The starting design was an 85-residue minibinder that lay against phosphopantetheine adenylyltransferase from Tolumonas auensis, with a strand paired to a target strand and a helix resting alongside. All structures and effects on binding described here were computed, and none has been tested experimentally.

Target sequence: MRQKVVFPGTFDPLTSGHFDLINRASILFDEVILAVAASPGKRPLFSLEERLALAKEVCQSLPNVTITGFSNLLIDFMKEQQATILLRGIRTGSDFEYESQLAAMYRRMMPEMEIIFLPPAEQYAFVSSTLVREIALHGGDAGQFVTPNVAEAIKAKQLQLAQS

Starting binder sequence: MIRLTLTKADGTEEEIDADHYELRARNGATLAITAEETPDGTVEVVAELTGKNPAIYIVASPRGSPVIRRILEVAMRELEEEAAQ

Predicted complex (target, then binder):
């Protein structure tokens, strides 16, 4: 049976923790859709087009990973992709009740949905796009938390912001 | 009682009773597997790895889903990696 999983997020920017999860999902499933939300909320560091391009470059070595933007409800997007498996990253341990409630909500909206929670590897446990953006906006070097191409994109963005 | 299929690193398969199932590595790391049927008829499986790199895998799927089997296979591989550290 061919299994397709959706991994949704803003990915502003994509981090090494995200890539760890994408790589592991690409081994587990026949297809992985990295679903990039068009509207990340407040003040994105990177545009949708930039986030899509960066993710495509990061994932180019993984032939079963597709990078797709979406602007509708996640459940509707998943139906459009004919995907019933949702991937969420979890940190270590204490949030089972919250995650169970979230899973139950999704299953009420799509009863056939399967939800998988994967932890990041320990070295990525505290890495988040929010941390990366905070470091970048204060002129810091976030390179240890992202892939080399994303680190270059952050430096370019920092220079652009300094010139405005 | 919920029965799950566990694929070992050598590719062999074992059926386990997932009321509570635990493996312990020589270095003290453990993998605990539990499963419960939810009121809506799905099976919620928790696989918890302890050790230097602790991890928790949660999957909520229909009974018999091959997704559950794959997640347990990953957790087994990680227990072996923990034991090698």
């Amino acid at each position: 049976m061919r299994q397709k999983v959706v991994f949704p997020g803003t990915f502003d920017p994509l981090t090494s923790g995200h890539f760890d999860l994408i790589n592991r999902a690409s081994i587990l499933f026949d297809e992985v859709i990295l679903a990039v939300a068009a509207s990340p909320g407040k003040r994105p560091l990177f545009s949708l087009e930039e986030r899509l391009a960066l993710a495509k470059e990061v994932c180019q070595s993984l032939p079963n990973v597709t990078i797709t933007g979406f602007s509708n409800l996640l459940i509707d997007f998943m139906k459009e992709q004919q995907a019933t498996i949702l991937l969420r990253g979890i940190r270590t341990g204490s949030d089972f009740e919250y995650e169970s409630q979230l899973a139950a909500m999704y299953r009420r909206m799509m009863p056939e949905m399967e939800i998988i929670f994967l932890p990041p590897a320990e070295q990525y446990a505290f890495v988040s796009s929010t941390l990366v953006r905070e470091i970048a906006l204060h002129g810091g070097d976030a390179g240890q938390f992202v892939t080399p191409n994303v680190a270059e994109a952050i430096k370019a963005k920092q220079l652009q912001l300094a010139q405005s | 009682m919920i029965r799950l299929t566990l694929t070992k690193a050598d590719g062999t398969e074992e059926e386990i009773d997932a009321d509570h199932y635990e493996l312990r590595a020589r270095n003290g790391a453990t993998l605990a597997i539990t499963a419960e049927e939810t009121p809506d008829g799905t099976v919620e499986v928790v696989a918890e790895l302890t050790g230097k790199n602790p991890a928790i895998y949660i999957v909520a799927s229909p009974r018999g889903s091959p997704v559950i089997r794959r997640i347990l296979e990953v957790a087994m591989r990680e227990l072996e990696e923990e034991a090698a550290q």

In the binder's pairing strand, Ile58 and Ala60 made backbone hydrogen bonds to target Phe117 and Ile115, while Tyr57 and Val59 touched target Leu118 and Ile116. Binder Ser61 and Ser65 hydrogen-bonded to target Glu114. From the binder's helix, Val67, Ile71 and Val74 covered a hydrophobic patch formed by target Leu28, Ile85 and Ile116. Binder Asp40, in a loop, made a salt bridge with target Arg107.

## Lysine at position 53

Lysine in place of Asn53: no predicted change in binding. Neither side chain made lasting contact with the target from this binder loop, so the added positive charge presumably had no partner. The mutation was not kept.

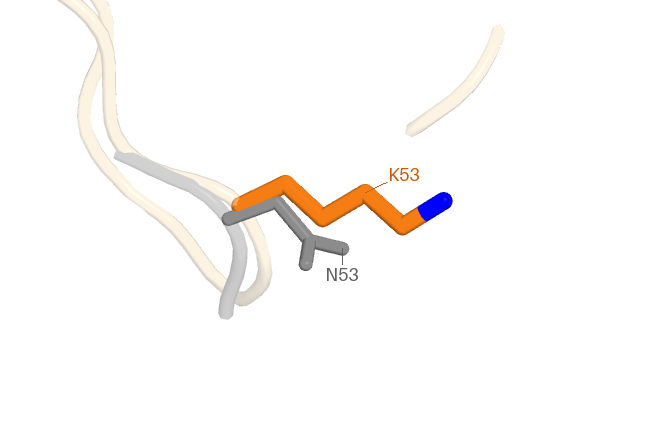
Lysine (orange) in place of Asn53 (gray), with the old binder laid onto the new pose; target residues, blue in close-ups, are too distant to be drawn here. Only one of the repeated predictions is pictured each time, with dashes for its possible hydrogen bonds; the description keeps to bonds found in a majority of the models.

## Tyrosine at position 67

With tyrosine in place of Val67, the modeled binder appeared to bind less tightly. Valine had fitted against target Ile85, Glu114 and Ile116 from the binder's helix, whereas the variant could not be placed reliably. A site suited to a small branched side chain may have lacked room for an aromatic ring. Valine stayed.

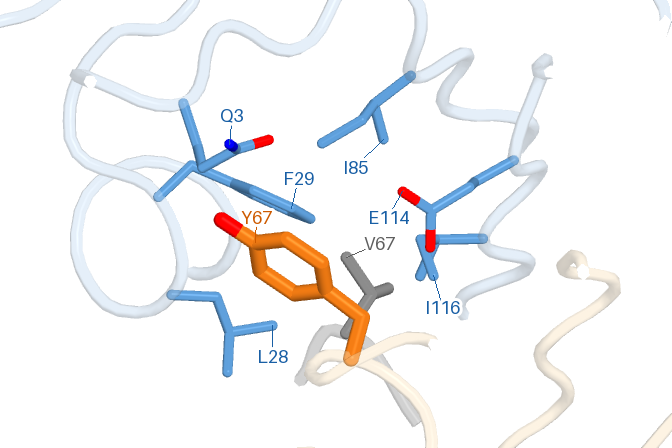
Tyrosine in place of Val67, with target residues including Ile85, Glu114 and Ile116.

## Tyrosine at position 61

There was reason to expect that tyrosine in place of Ser61 would weaken binding. Serine, at the end of the pairing strand, had touched target Glu114 and hydrogen-bonded to it. The variant's position on the target was uncertain. Tyrosine also carries a hydroxyl, but probably held it too far from the backbone to replace that of serine, which was retained.

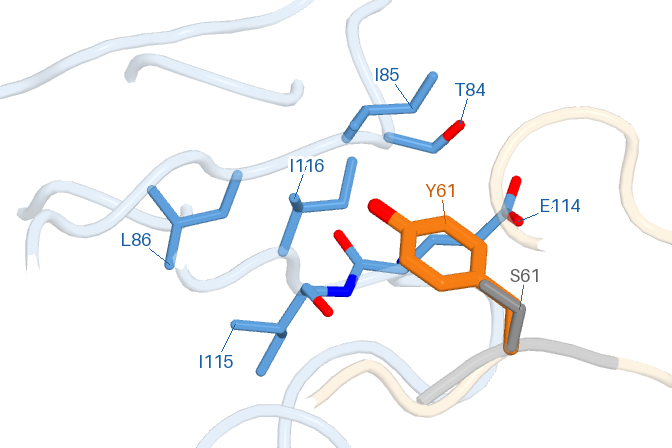
Tyrosine in place of Ser61, laid onto the earlier design's pose, with target residues including Ile85, Glu114 and Ile116.

## Lysine at position 58

With lysine in place of Ile58, the binder likely ranked alongside the best design so far in predicted binding. Lysine preserved this strand position's packing against target Phe96 and Phe117 and its backbone bond to Phe117. It added a hydrogen bond to target Ser100, and binder Thr42 came against target Arg107. Its long hydrocarbon stem apparently substituted for isoleucine, while the new bond may only have offset the cost of partly burying a charge. Isoleucine stayed.

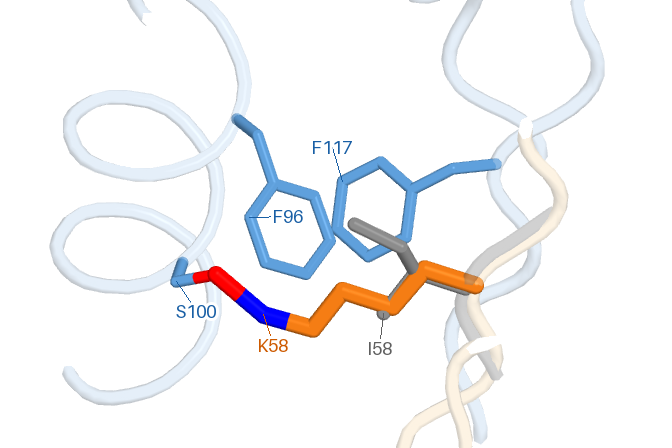
Lysine in place of Ile58, with target Phe96, Ser100 and Phe117.

## Phenylalanine at position 61

Phenylalanine in place of Ser61: a worse binder by prediction. This side chain could not supply serine's hydrogen bond to target Glu114, and no dependable arrangement of the complex emerged. Since tyrosine had also fared worse despite its hydroxyl, bulk was a plausible shared cause. The mutation was dropped.

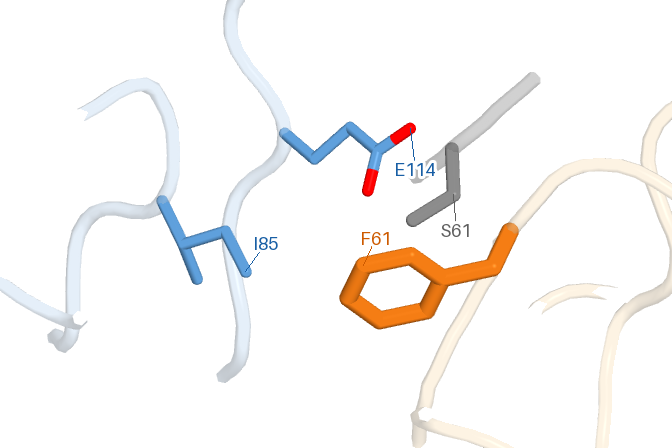
Phenylalanine in place of Ser61, with target Ile85 and Glu114.

## Phenylalanine at position 46

With phenylalanine in place of Val46, the binder appeared in the model to bind just as tightly. The position lay on another binder strand, and neither residue engaged the target steadily. Target Arg107 lost its salt bridge to binder Asp40 and gained contact with binder Thr42. Extra hydrophobic surface seemed to offer little without a partner, and valine remained.

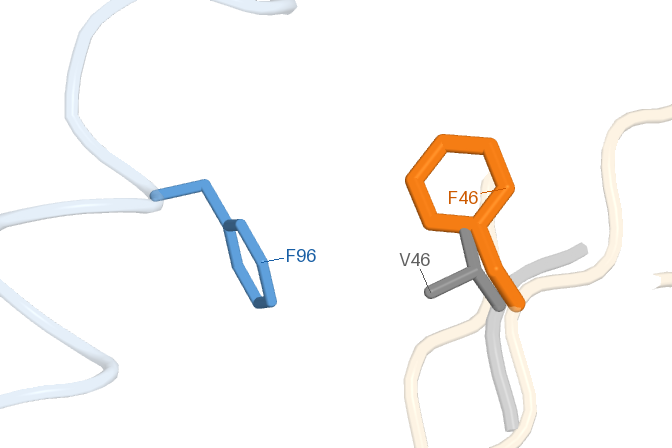
Phenylalanine in place of Val46, with target Phe96.

## Arginine at position 78

Arginine in place of Glu78 was expected to make binding neither stronger nor weaker. Neither residue held a contact with the target from this part of the binder's helix, which probably explains why reversing the charge mattered so little. Binder Thr42 again met target Arg107, without evident benefit. The mutation was not carried forward.

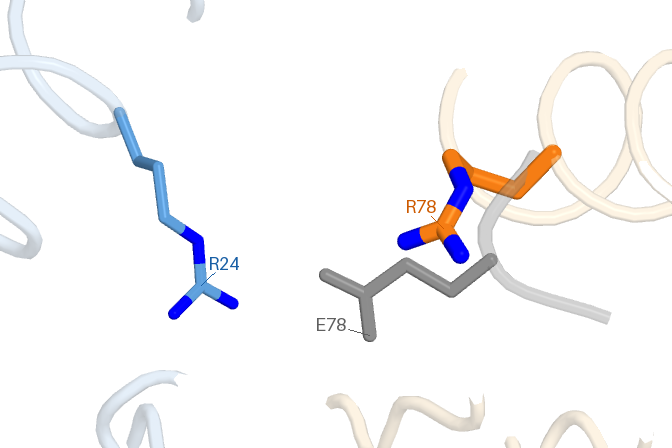
Arginine in place of Glu78, with target Arg24.

## Threonine at position 65

With threonine in place of Ser65, the binder was predicted to rank below the best design so far. Serine had hydrogen-bonded to target Glu114 from the loop leading into the helix, and the variant had no well-defined placement. Threonine retains a hydroxyl, so its extra methyl group may have crowded the loop or turned that hydroxyl away. Serine was kept.

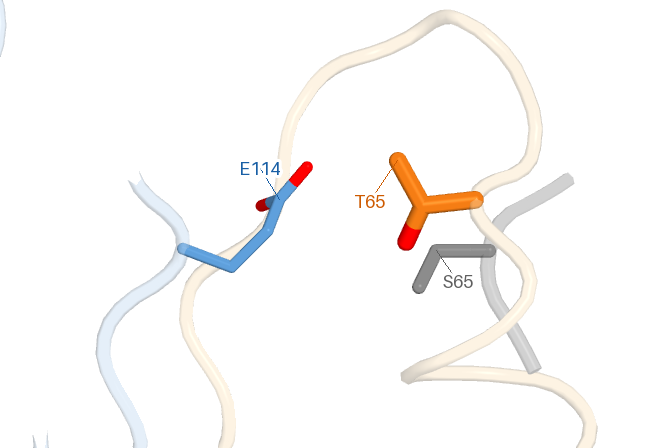
Threonine in place of Ser65, with target Glu114.

## Glutamate at position 60

Glutamate in place of Ala60: a better binder, as computed. Alanine had offered only a backbone hydrogen bond to target Ile115. Glutamate preserved it, packed against target Phe117 and formed a salt bridge with target Arg107. Both parts of the longer side chain seemed useful, the methylene groups meeting an aromatic residue and the carboxylate reaching an opposite charge. This variant became the best design so far.

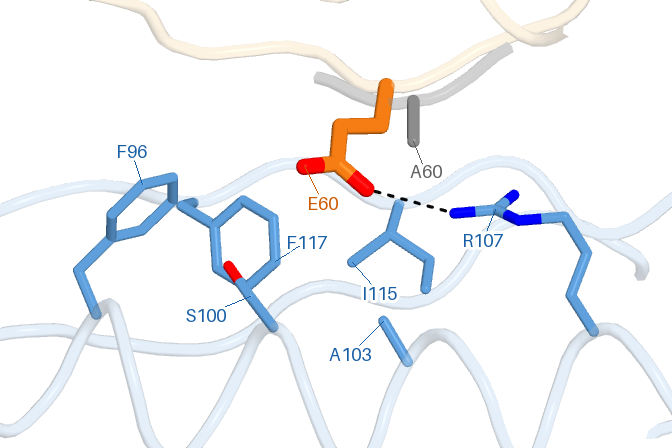
Glutamate in place of Ala60, with target residues including Arg107, Ile115 and Phe117.

## Asparagine at position 57

With asparagine in place of Tyr57, the binder, now carrying Glu60, appeared to bind far less tightly in the model. Tyrosine had rested on target Leu118 from the pairing strand, and without it the binder could not be positioned with confidence. Short, polar asparagine was probably unable to cover the leucine as the broad ring had. Tyrosine stayed.

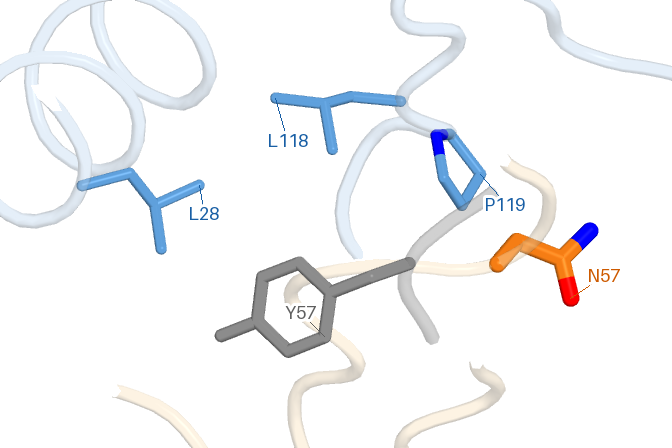
Asparagine in place of Tyr57, with target Leu28, Leu118 and Pro119.

## Asparagine at position 70

There was reason to expect that asparagine in place of Arg70 would leave binding about the same. From the helix, arginine had made a hydrogen bond to the backbone of target Leu28 and, in the Glu60 design, a salt bridge with target Asp30. Asparagine kept the former and traded the latter for a hydrogen bond to target Gln3, while binder Val67 lost contact with target Ile116. The gains and losses may have balanced, and arginine remained.

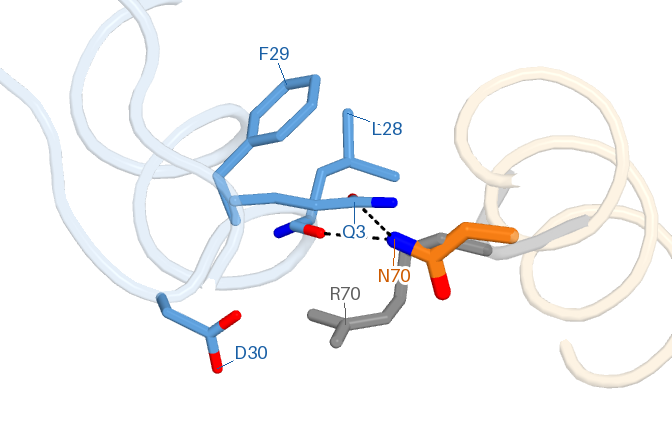
Asparagine in place of Arg70, with target Gln3, Leu28, Phe29 and Asp30.

## Histidine at position 61

With histidine in place of Ser61, the binder likely ranked far below the best design so far in predicted binding. The modeled complex was too uncertain to show what replaced serine's bond to target Glu114. Histidine can donate a hydrogen bond, yet like tyrosine and phenylalanine it fared worse than serine. The simplest inference was that a ring did not fit here, whatever its polarity. Serine was retained.

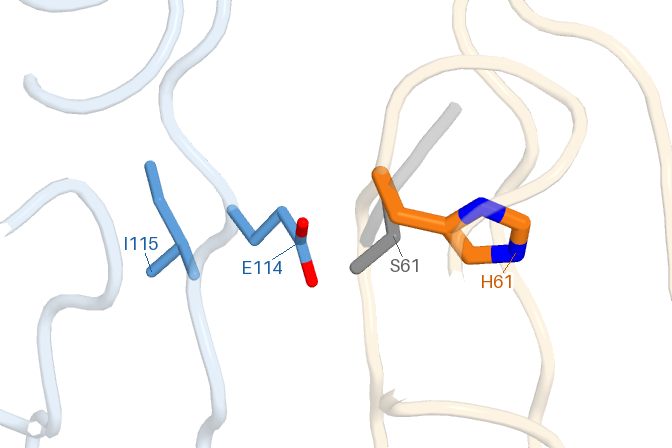
Histidine in place of Ser61, with target Glu114 and Ile115.

## Lysine at position 71

Lysine in place of Ile71: a far worse binder by prediction. Isoleucine had pressed against target Leu28 and Ile116 from the helix, and the variant found no reliable seat on the target. At position 58, lysine had reached a polar partner, but here its charge probably faced hydrocarbon, with nothing to replace the surrounding water. The mutation was discarded.

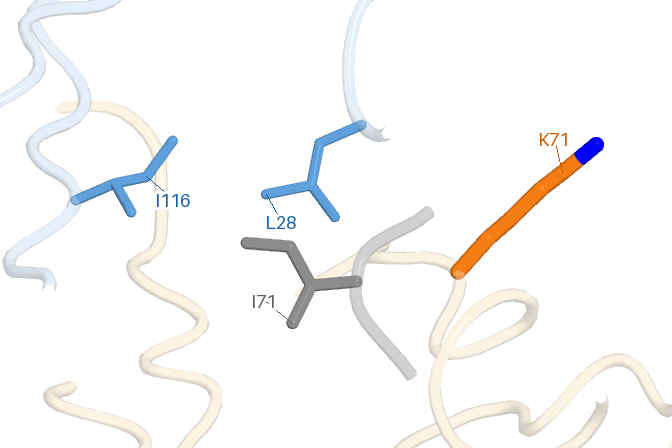
Lysine in place of Ile71, laid onto the earlier design's pose, with target Leu28 and Ile116.

## Leucine at position 48

With leucine in place of Glu48, the modeled binder appeared to hold the target less tightly. Neither residue, on the same binder strand as Val46, made steady contact with the target, so the contacts did not explain the result. Glutamate stayed.

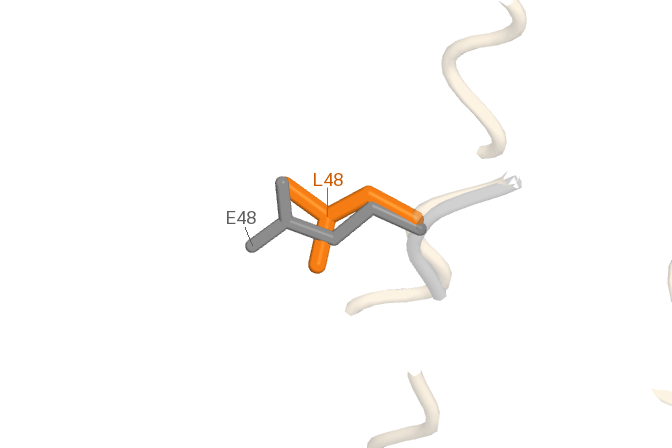
Leucine in place of Glu48, with no target residue near enough to be drawn.

## Isoleucine at position 42

There was reason to expect that isoleucine in place of Thr42 would strengthen binding. Both residues lay against target Arg107 from a binder strand, and the gain came despite the loss of that arginine's salt bridge to binder Asp40. Isoleucine shares threonine's strand-favoring branched shape but offers more nonpolar surface, which may have better suited the arginine's hydrocarbon stem. Ile42 was carried forward with Glu60.

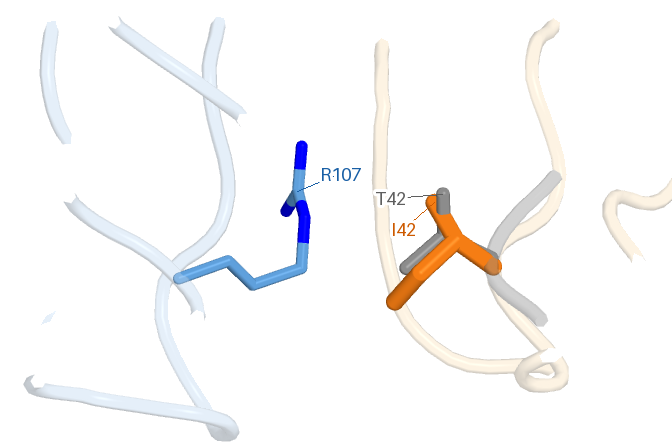
Isoleucine in place of Thr42, with target Arg107.

## Tyrosine at position 59

With tyrosine in place of Val59, the binder was predicted to rank far above the best design so far. From the middle of the pairing strand, valine had reached only target Ile116. Tyrosine spread across target Ile85, Glu114, Ile115 and Ile116 and hydrogen-bonded to Glu114. It probably filled space that valine had left open while also satisfying a polar group.

Nearby contacts shifted as well. Binder Ser61 lost its hydrogen bond to target Glu114, binder Pro62 moved from target Glu114 to Glu112, and binder Val67 exchanged target Ile85 for Gln3. Binder Arg70 gained a hydrogen bond to the backbone of target Ile27. Tyr59 was kept.

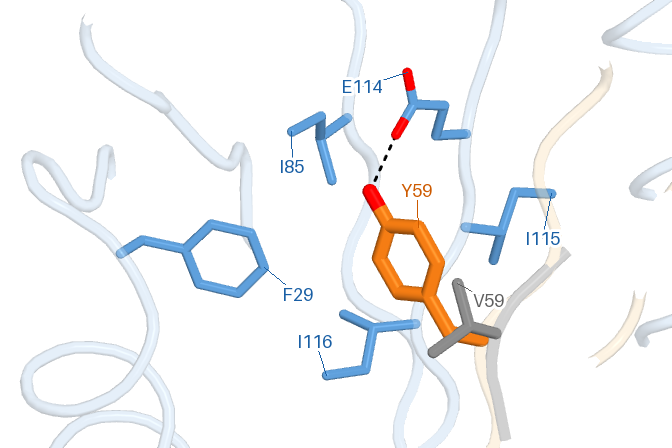
Tyrosine in place of Val59, with target Phe29, Ile85, Glu114, Ile115 and Ile116.

## Valine at position 71

Valine in place of Ile71: no appreciable change in computed binding. In the Tyr59 design, isoleucine only grazed target Leu28 and Ile116, and valine settled against Leu28. Together with the lysine variant, this suggested that nonpolar character mattered more than exact size at this helix position. Isoleucine remained.

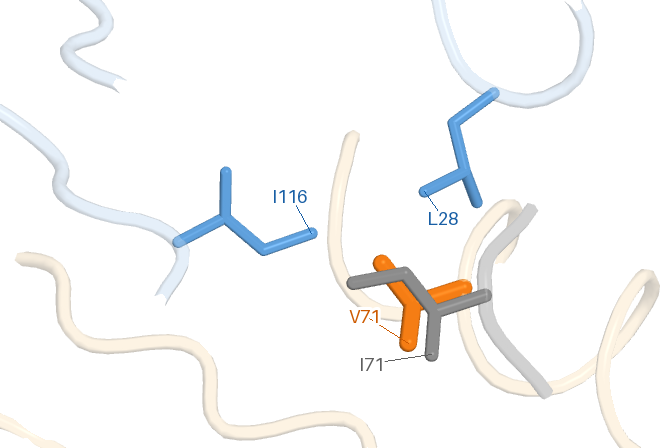
Valine in place of Ile71, with target Leu28 and Ile116.

## The resulting design

The best design overall carried isoleucine in place of Thr42, tyrosine in place of Val59 and glutamate in place of Ala60. It ranked far above the start in predicted binding, and its interface was modeled with confidence.

Final binder sequence: MIRLTLTKADGTEEEIDADHYELRARNGATLAITAEETPDGIVEVVAELTGKNPAIYIYESPRGSPVIRRILEVAMRELEEEAAQ

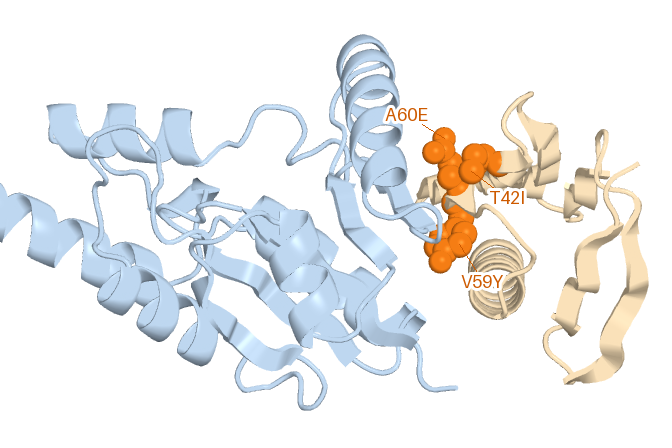
The whole final complex, with the target pale blue, the binder pale orange and the side chains of binder Ile42, Tyr59 and Glu60 as orange spheres.

The predictions favored a binder whose strand, at positions 57 to 60, paired with the backbone of target Ile115 and Phe117 and covered the neighboring side chains. Tyrosine suited position 57, against target Leu28 and Leu118, and position 59, where it combined broad packing with a hydrogen bond to target Glu114. Position 58 accepted either isoleucine or the stem of lysine against target Phe96 and Phe117. Target Arg107 was best met by glutamate at binder position 60 and isoleucine at 42.

Beyond the strand, the predictions favored small serines at binder positions 61 and 65 beside target Glu114, compact valine at 67, and a nonpolar residue at 71. Position 70 accepted either arginine or asparagine as a partner for the target's backbone, and mutations at positions without steady target contact brought no gain. The changes to avoid were rings at 61 or 67, threonine at 65, a short polar residue at 57, leucine at 48, and a positive charge at 71 facing the target's hydrophobic patch.